The target is an anticodon-binding domain-containing protein from Rhodobacterales, possibly just one domain of it, and the binder is a nanobody.

Target sequence: MAQMTAALVREQGVTFAVVIVKNHVVQSQQQSTATIRAVSASLGCPLVVLMGETNKQLRGNRSDVVRFVANLNPARLPWKKWTV

Starting nanobody, numbered sequentially along the chain: QVQLQESGGGLVQAGGSLRLSCAASGGIDDDYIMAWFRQAPGKAREFAAGIVLEFGFTDYEDSVKGRFTISRDNAKNTMYLQMNSLKPEDTAVYYCAAVDLTRTGGILSSDGYDYWGKGTQVTVSS

Here is the predicted structure of the unmutated complex.
């Protein structure tokens, strides 16, 4: 069973997922795009923001959601470990 | 099974400092969220500070920001709350709490925590 640490968030009618990934994933456009697609399918959530595990760099498939997440304290996200 | 034990409470003058410790046993690892809650006499137990252990994300209740610092030692069995610039309003019983990431709904609500210490009294005199 694969596991991921993610937070499903609903804000002002928009539902999105924030997912923790290794730093190198967010540093590569190709790896980010593939990971966003896989995570979206696994969680059933079309809007995804990836967050680098230690560098906290963000990549996502909708820029306004990425900016929203960039302004949050990540501790307040509802982190949960998911088995997929 | 997880057991939590607080220490470091006591009587201190306003403006002083205390460091609380929460010793964990029974299998706490990086897959936990840990927090400090406090309960003043006649009031509800309220979030003070919390940490998502795997990533080191921290948050604080507004009235303690800049004065309290939550941290964890390198041995991974003890969480600390450094409390500086203490005020009489900080007088409370302080509780350590923990929950596994597979069970959590977030850091802030006391209802989301499975494991609790017995509490340690902090009294700040003017």
């Amino acid at each position: 069973m694969a596991q991921m640490t993610a937070a499903l968030v609903r804000e002002q009618g928009v539902t999105f997922a924030v997912v923790i990934v290794k730093n190198h994933v967010v540093q590569s456009q190709q790896q980010s795009t593939a990971t966003i697609r896989a995570v979206s399918a696994s969680l059933g959530c079309p809007l995804v923001v990836l967050m680098g595990e230690t560098n906290k760099q963000l990549r996502g498939n909708r820029s306004d959601v990425v900016r929203f997440v960039a302004n949050l304290n990540p501790a307040r996200l509802p982190w949960k470990k998911w088995t997929v | 099974q997880v057991q939590l034990q607080e220490s470091g409470g006591g009587l201190v003058q306003a403006g002083g400092s205390l460091r609380l410790s929460c010793a964990a046993s029974g299998g706490i690892d990086d897959d936990y969220i840990m927090a400090w809650f406090r309960q003043a006499p006649g009031k509800a137990r309220e979030f003070a500070a919390g940490i998502v252990l795997e990533f080191g994300f921290t948050d604080y209740e507004d009235s303690v920001k800049g004065r309290f610092t939550i941290s964890r030692d390198n041995a991974k069995n003890t969480m600390y709350l450094q409390m500086n610039s203490l005020k009489p309003e900080d007088t409370a019983v302080y509780y350590c709490a923990a929950v596994d990431l597979t069970r959590t709904g977030g850091i802030l609500s006391s209802d989301g925590y499975d494991y609790w210490g017995k509490g340690t009294q902090v009294t700040v005199s003017s």

The site combines a largely hydrophobic patch on the target (Ile20, Met51, Pro74, Ala75, Pro78, Trp79) with polar neighbours, including Asn73, Arg76 and Lys81. All structures and effects on binding are computed, presumably reasonable guesses rather than measurements. Each variant is compared with the parent sequence, the best design so far. Swapped residues belong to the binder, and the partners they touch belong to the target.

Problem: In CDR2, Phe55 rests on Thr5, Ile20 and Glu53, while Phe57 covers Ile20, Met51, Lys56, Pro74, Ala75 and Trp79. What do F55I and F57I do?

Solution: They are predicted to impair binding severely, leaving no reliable pose. Isoleucine is hydrophobic too, but probably cannot cover the same surface as a ring.

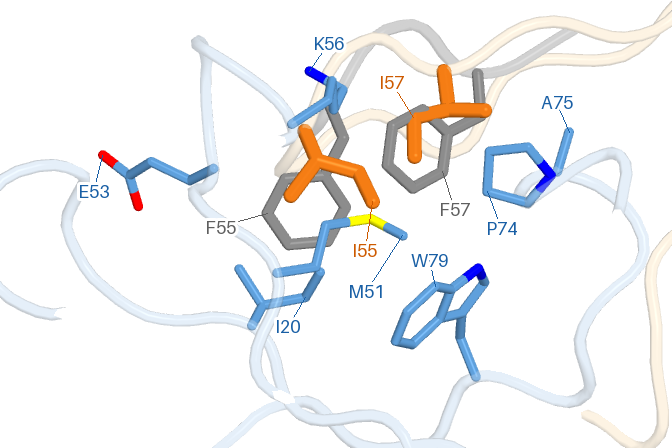
F55I and F57I near target Ile20, Met51 and Trp79, with old side chains gray, new ones orange and target residues blue. In every panel, a dashed line is a polar contact in that particular model; the text goes by what most predictions agree on, which may be fewer bonds.

Problem: In CDR3, Asp100 has no stable partner and Leu108 leans on Arg76. How do D100S and L108R fare?

Solution: The variant outperforms in silico and becomes the parent sequence. Ser100 stays clear, and binder Val52 gains packing on target Trp79. Arg108 puts a positive charge beside target Arg76, so its contacts do not explain the gain.

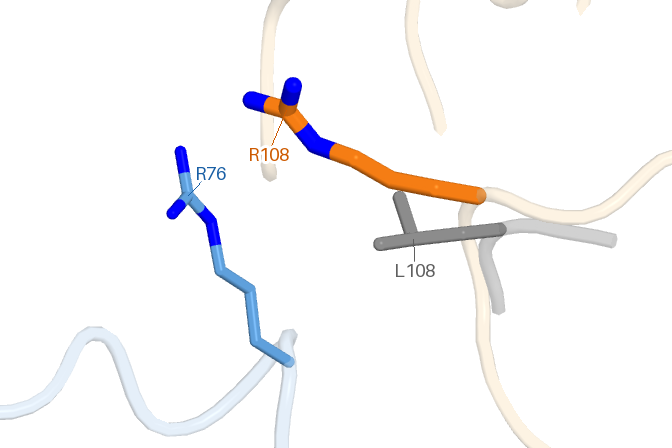
L108R beside target Arg76.

Problem: Ser109, Asp111 and Gly112 in CDR3 make no lasting target contact. What follows from S109N, D111G and G112D?

Solution: Together they are predicted to improve binding and are carried forward. None gains a partner, and binder Asp31 loses packing on target Lys81. The benefit may come indirectly, through loop shape.

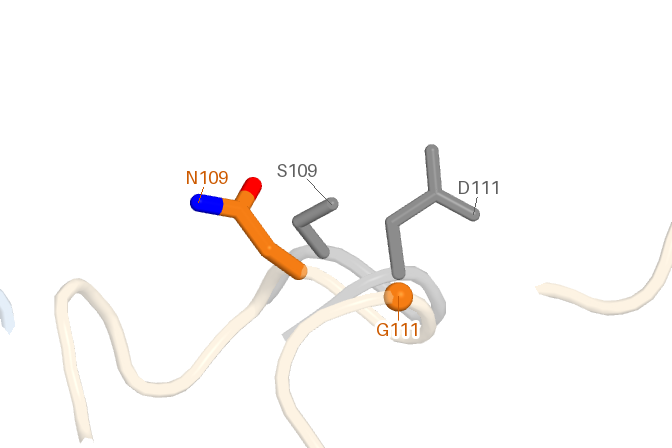
S109N and D111G, with no target residue close enough to draw.

Problem: Phe55 lies on Thr5, Ile20 and Glu53, and Arg108 against Arg76. What about F55V with R108P?

Solution: The pair is predicted to be very damaging, and no dependable pose emerges. Valine may be too small, or proline may distort CDR3.

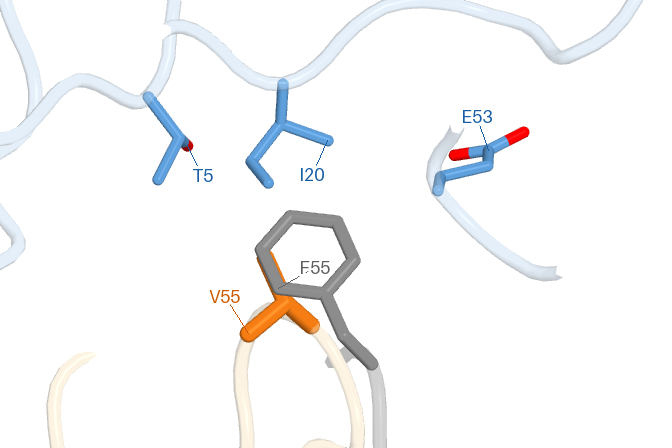
F55V near target Thr5, Ile20 and Glu53.

Problem: Asp31 in CDR1 and Glu54 in CDR2 form salt bridges with Lys81, while Gly105 in CDR3 grazes Pro78. What do D31E, E54L and G105S bring?

Solution: Affinity is expected to fall sharply. Glu31 keeps its bridge and packs on Lys81, but Leu54 only brushes Thr5, and Ser105 still grazes Pro78. Binder Leu101 loses its backbone hydrogen bond to target Lys81. A looser hold on that lysine is a plausible cause.

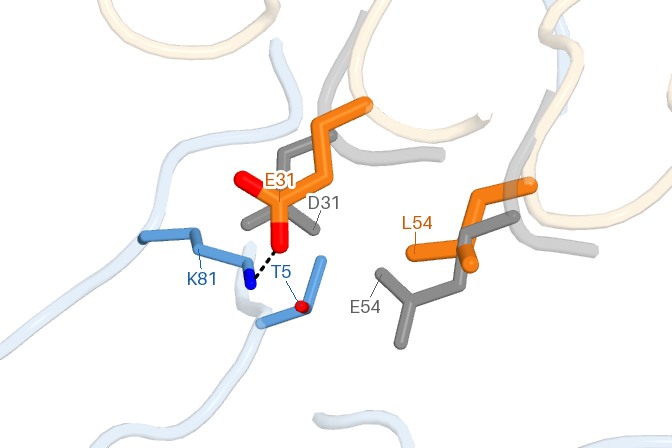
D31E and E54L near target Thr5 and Lys81.

Problem: Gly105 only skims Pro78. What does G105H do alone?

Solution: It underperforms in silico. Histidine adds no real contact, and the backbone bond from binder Leu101 to target Lys81 disappears again. The loop may need glycine's small size or flexibility.

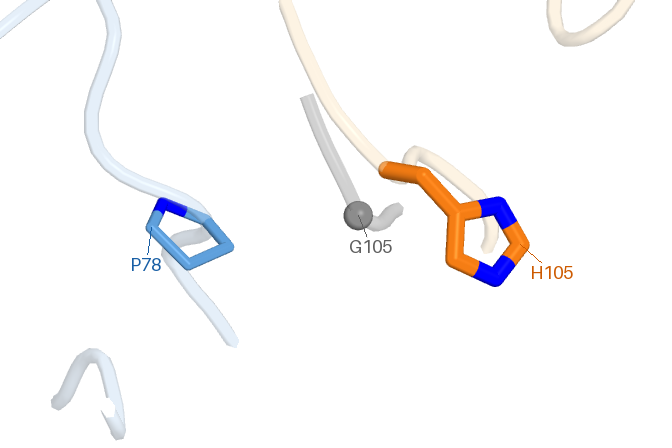
G105H beside target Pro78.

Problem: Thr58 in CDR2 hydrogen-bonds to Asn73 through the backbone, and Thr102 in CDR3 just reaches Lys80. How do T58R and T102L fare?

Solution: They are predicted to impair binding greatly. Arg58 keeps the bond and Leu102 packs on Lys81, so the contacts offer little explanation. Extra positive charge may suit this basic site poorly.

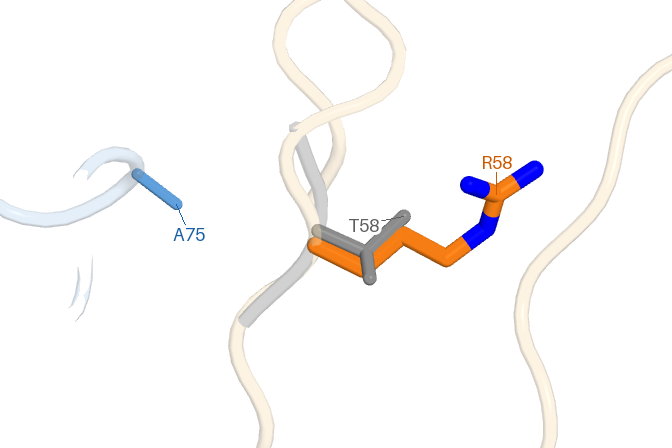
T58R near target Ala75.

Problem: Leu101 in CDR3 packs on Trp79 and Lys81 and pairs its backbone with that of Lys81. What does L101F change?

Solution: It is expected to reduce affinity. The ring touches Trp79, Lys80 and Lys81, and binder Asp31 regains packing on Lys81, but the backbone bond is gone. The added bulk probably pushes the two backbones out of alignment.

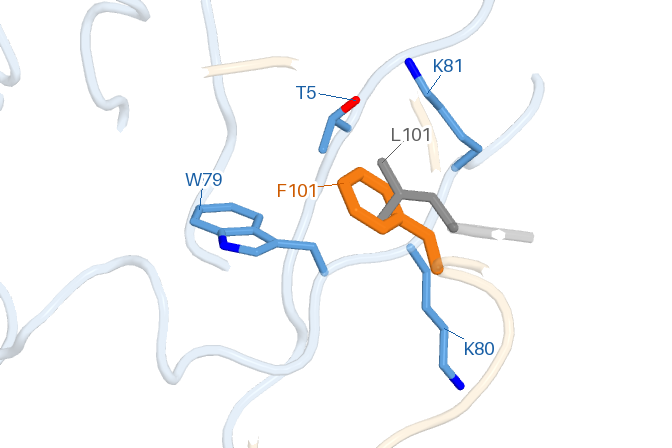
L101F near target Trp79, Lys80 and Lys81.

Problem: Gly106 in CDR3 has no regular partner. What does G106L do?

Solution: It is predicted to be advantageous and joins the parent sequence. Leu106 packs on Pro78, and binder Asp31 again packs on target Lys81. Leucine likely helps by covering the nonpolar proline ring.

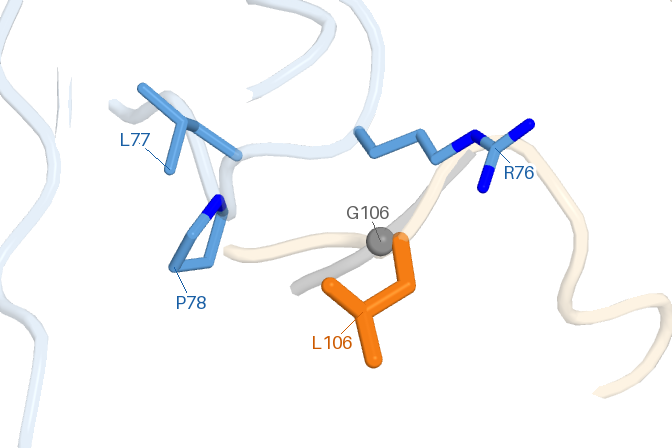
G106L near target Arg76, Leu77 and Pro78.

Problem: Phe57 spans the hydrophobic patch, Leu106 sits on Pro78, and Arg108 is near Arg76. What comes of F57T, L106I and R108F?

Solution: The variant underperforms badly in silico. Thr57 retains only Pro74 and Ala75, while Ile106 packs on Pro78 and Phe108 on Arg76. Binder Glu54 gains a hydrogen bond to target Thr5, and binder Phe55 reaches target Trp79, but these probably cannot replace the lost ring.

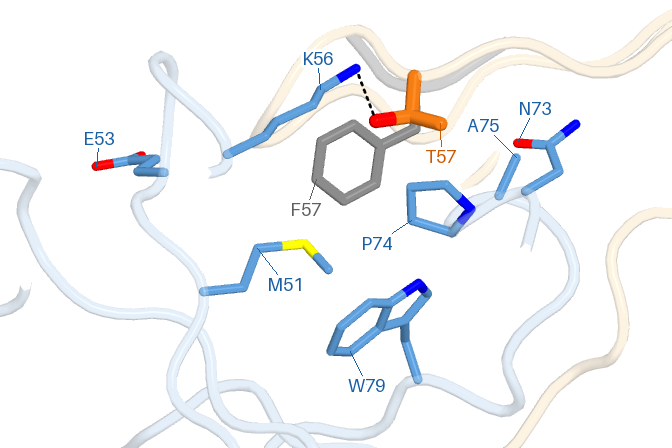
F57T near target Met51, Pro74, Ala75 and Trp79.

Problem: Asp59 in CDR2 hydrogen-bonds to Asn73 and forms a salt bridge with Arg76. Thr102 brushes Lys80, and Ile107 in CDR3 packs on Ala75 and Arg76. What about D59T, T102D and I107V?

Solution: A large drop in affinity is expected, with no trustworthy pose. Threonine cannot form the salt bridge and valine offers less surface, so either could contribute, as could Asp102.

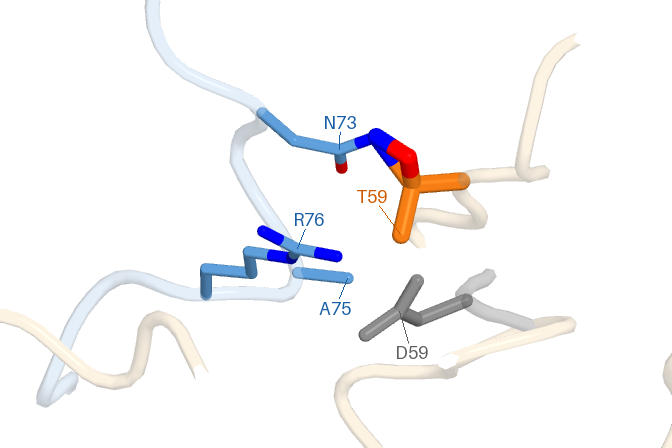
D59T near target Asn73, Ala75 and Arg76.

Problem: Asp31 pairs with Lys81, Asp59 holds Asn73 and Arg76, and Gly105 skims Leu77, Pro78 and Trp79. How do D31W, D59Y and G105L fare?

Solution: They are predicted to be highly damaging, and the pose becomes uncertain. Removing acids that face basic residues while enlarging the glycine gives several possible causes.

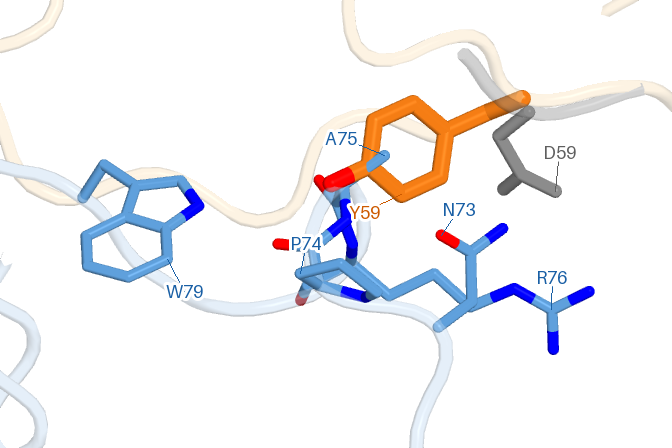
D59Y overlaid on the parent's pose, near target Asn73 and Arg76.

Problem: Phe55 covers Thr5, Ile20 and Glu53, Gly105 skims Leu77 to Trp79, and Ile107 meets Ala75 and Arg76. What do F55G, G105L and I107L do?

Solution: Binding is predicted to suffer heavily, with no convincing placement. Glycine removes the ring's packing entirely, and either leucine may fit poorly.

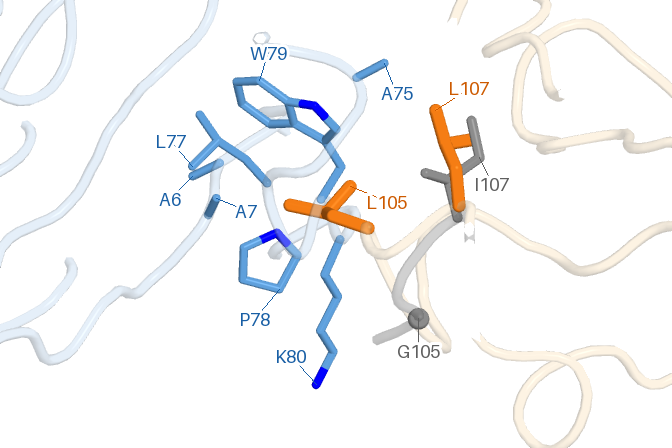
G105L and I107L overlaid on the parent's pose, near target Ala75, Pro78 and Trp79.

Problem: Asp31 pairs with Lys81, Val52 in CDR2 packs on Ala75 and Trp79, and Leu101 touches Trp79 and bonds to Lys81. What follows from D31G, V52Y and L101I?

Solution: The variant falls far behind in silico. Tyr52 keeps its packing and adds hydrogen bonds to the backbone of Ala75 and Leu77. However, Gly31 forfeits the salt bridge, and Ile101 keeps its bond but leaves Trp79. Binder Phe57 loses target Met51, and binder Ile107 loses target Arg76. These losses apparently outweigh the new bonds.

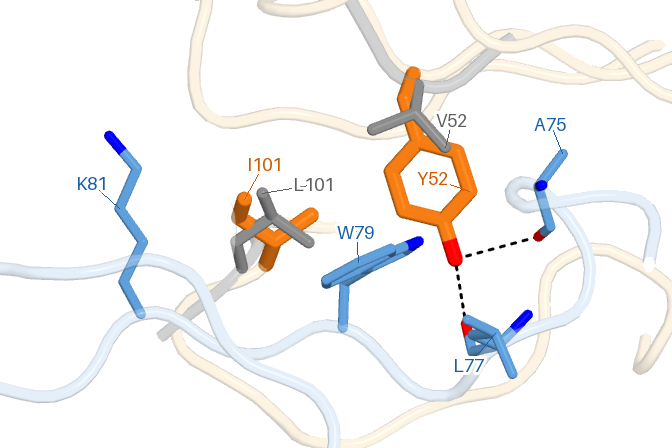
V52Y and L101I near target Ala75, Leu77, Trp79 and Lys81.

Problem: Thr58 has a backbone hydrogen bond to Asn73. What does T58V do?

Solution: It is predicted to be tolerated, with essentially no change, and the parent sequence stays. The bond persists, presumably because it needs no hydroxyl and valine has much the same shape.

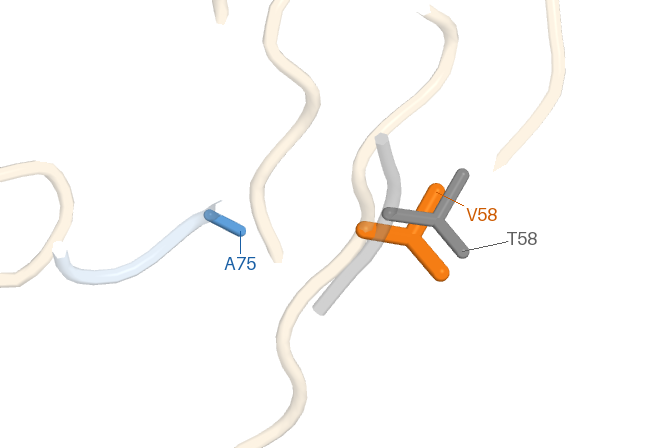
T58V near target Ala75.

Problem: Thr58 bonds to Asn73, Leu106 rests on Pro78, and Arg108 neighbours Arg76. How do T58R, L106I and R108S fare?

Solution: They are expected to reduce affinity. Arg58 and Ile106 keep those contacts, while Ser108 has no steady partner. Binder Val52 loses target Ala75 and binder Ile107 loses target Arg76, suggesting looser packing, though no single swap can be blamed.

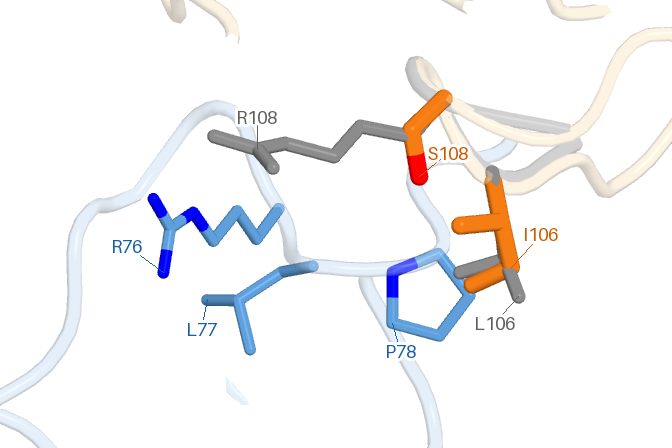
L106I and R108S near target Arg76, Leu77 and Pro78.

Problem: Ile107 packs on Ala75 and Arg76. What does I107Q do?

Solution: This one swap is predicted to impair binding severely. Gln107 makes no lasting contact, binder Leu106 moves from target Pro78 to Ala75, and binder Val52 loses target Trp79. Isoleucine's shape and nonpolar surface probably hold this cluster together.

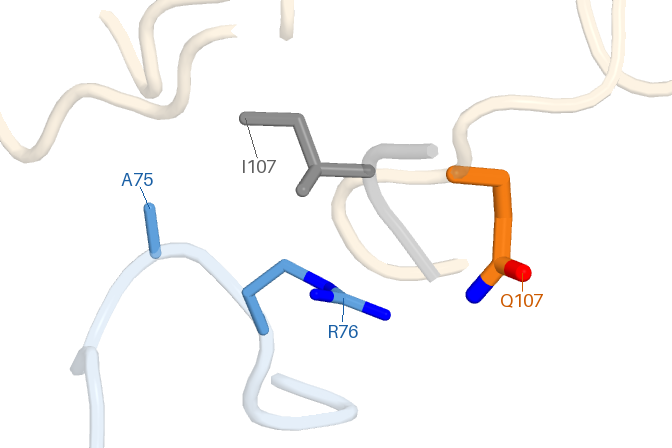
I107Q beside target Ala75 and Arg76.

Problem: Asp31 pairs with Lys81, Thr102 brushes Lys80, and Gly105 skims Leu77 to Trp79. What about D31Q, T102R and G105L?

Solution: The variant underperforms greatly in silico and has no reliable pose. A lost salt bridge, an arginine near target lysines and crowding at 105 could all contribute.

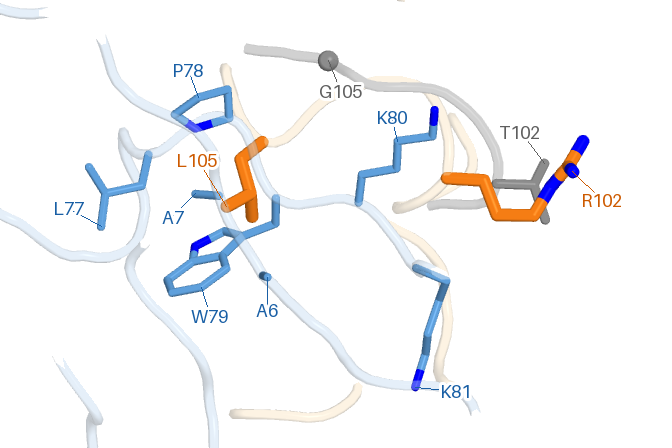
T102R and G105L overlaid on the parent's pose, near target Pro78, Lys80 and Lys81.

Problem: Thr102 lightly touches Lys80, as Gly105 does Leu77 to Trp79. What do T102S and G105L do?

Solution: They are predicted to be very damaging, again without a credible pose. Serine is a mild change, so suspicion falls on Leu105, although it is never tested alone.

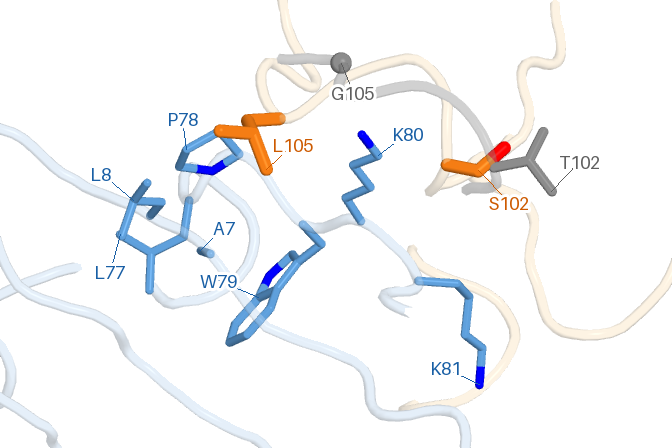
T102S and G105L overlaid on the parent's pose, near target Pro78, Trp79 and Lys80.

The best design carries D100S, G106L, L108R, S109N, D111G and G112D. It far outperforms the start in silico, and its interface is predicted with confidence.

Final sequence: QVQLQESGGGLVQAGGSLRLSCAASGGIDDDYIMAWFRQAPGKAREFAAGIVLEFGFTDYEDSVKGRFTISRDNAKNTMYLQMNSLKPEDTAVYYCAAVSLTRTGLIRNSGDYDYWGKGTQVTVSS

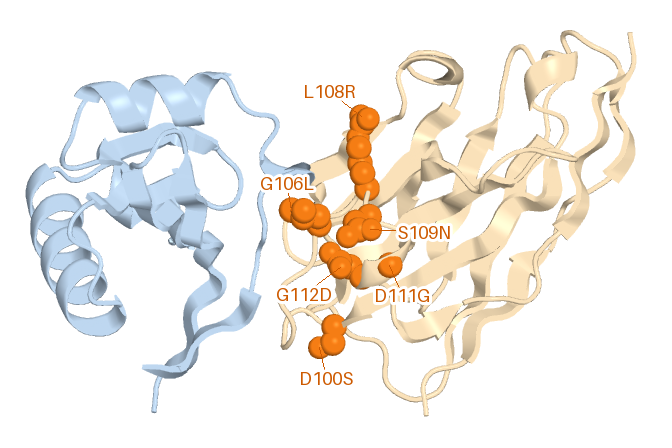
The final complex, with the target pale blue, the binder pale orange and changed side chains as orange spheres.

The predictions favor a hydrophobic centre on the binder: aromatic Phe55 and Phe57 over the target's Ile20 region, Val52 and Ile107 around target Ala75, and Leu106 on target Pro78. At the edges they favor acids, with binder Asp31 and Glu54 facing target Lys81 and binder Asp59 facing target Arg76. The support for the rings and acids comes from combined swaps, as does that for binder Arg108, whose role is unexplained.

They also favor keeping binder Leu101 and Gly105, which appear to preserve the backbone bond to target Lys81, while binder position 58 accepts threonine or valine. The changes they disfavor are shrinking the rings, removing the acids, enlarging 101 or 105, and making 107 polar.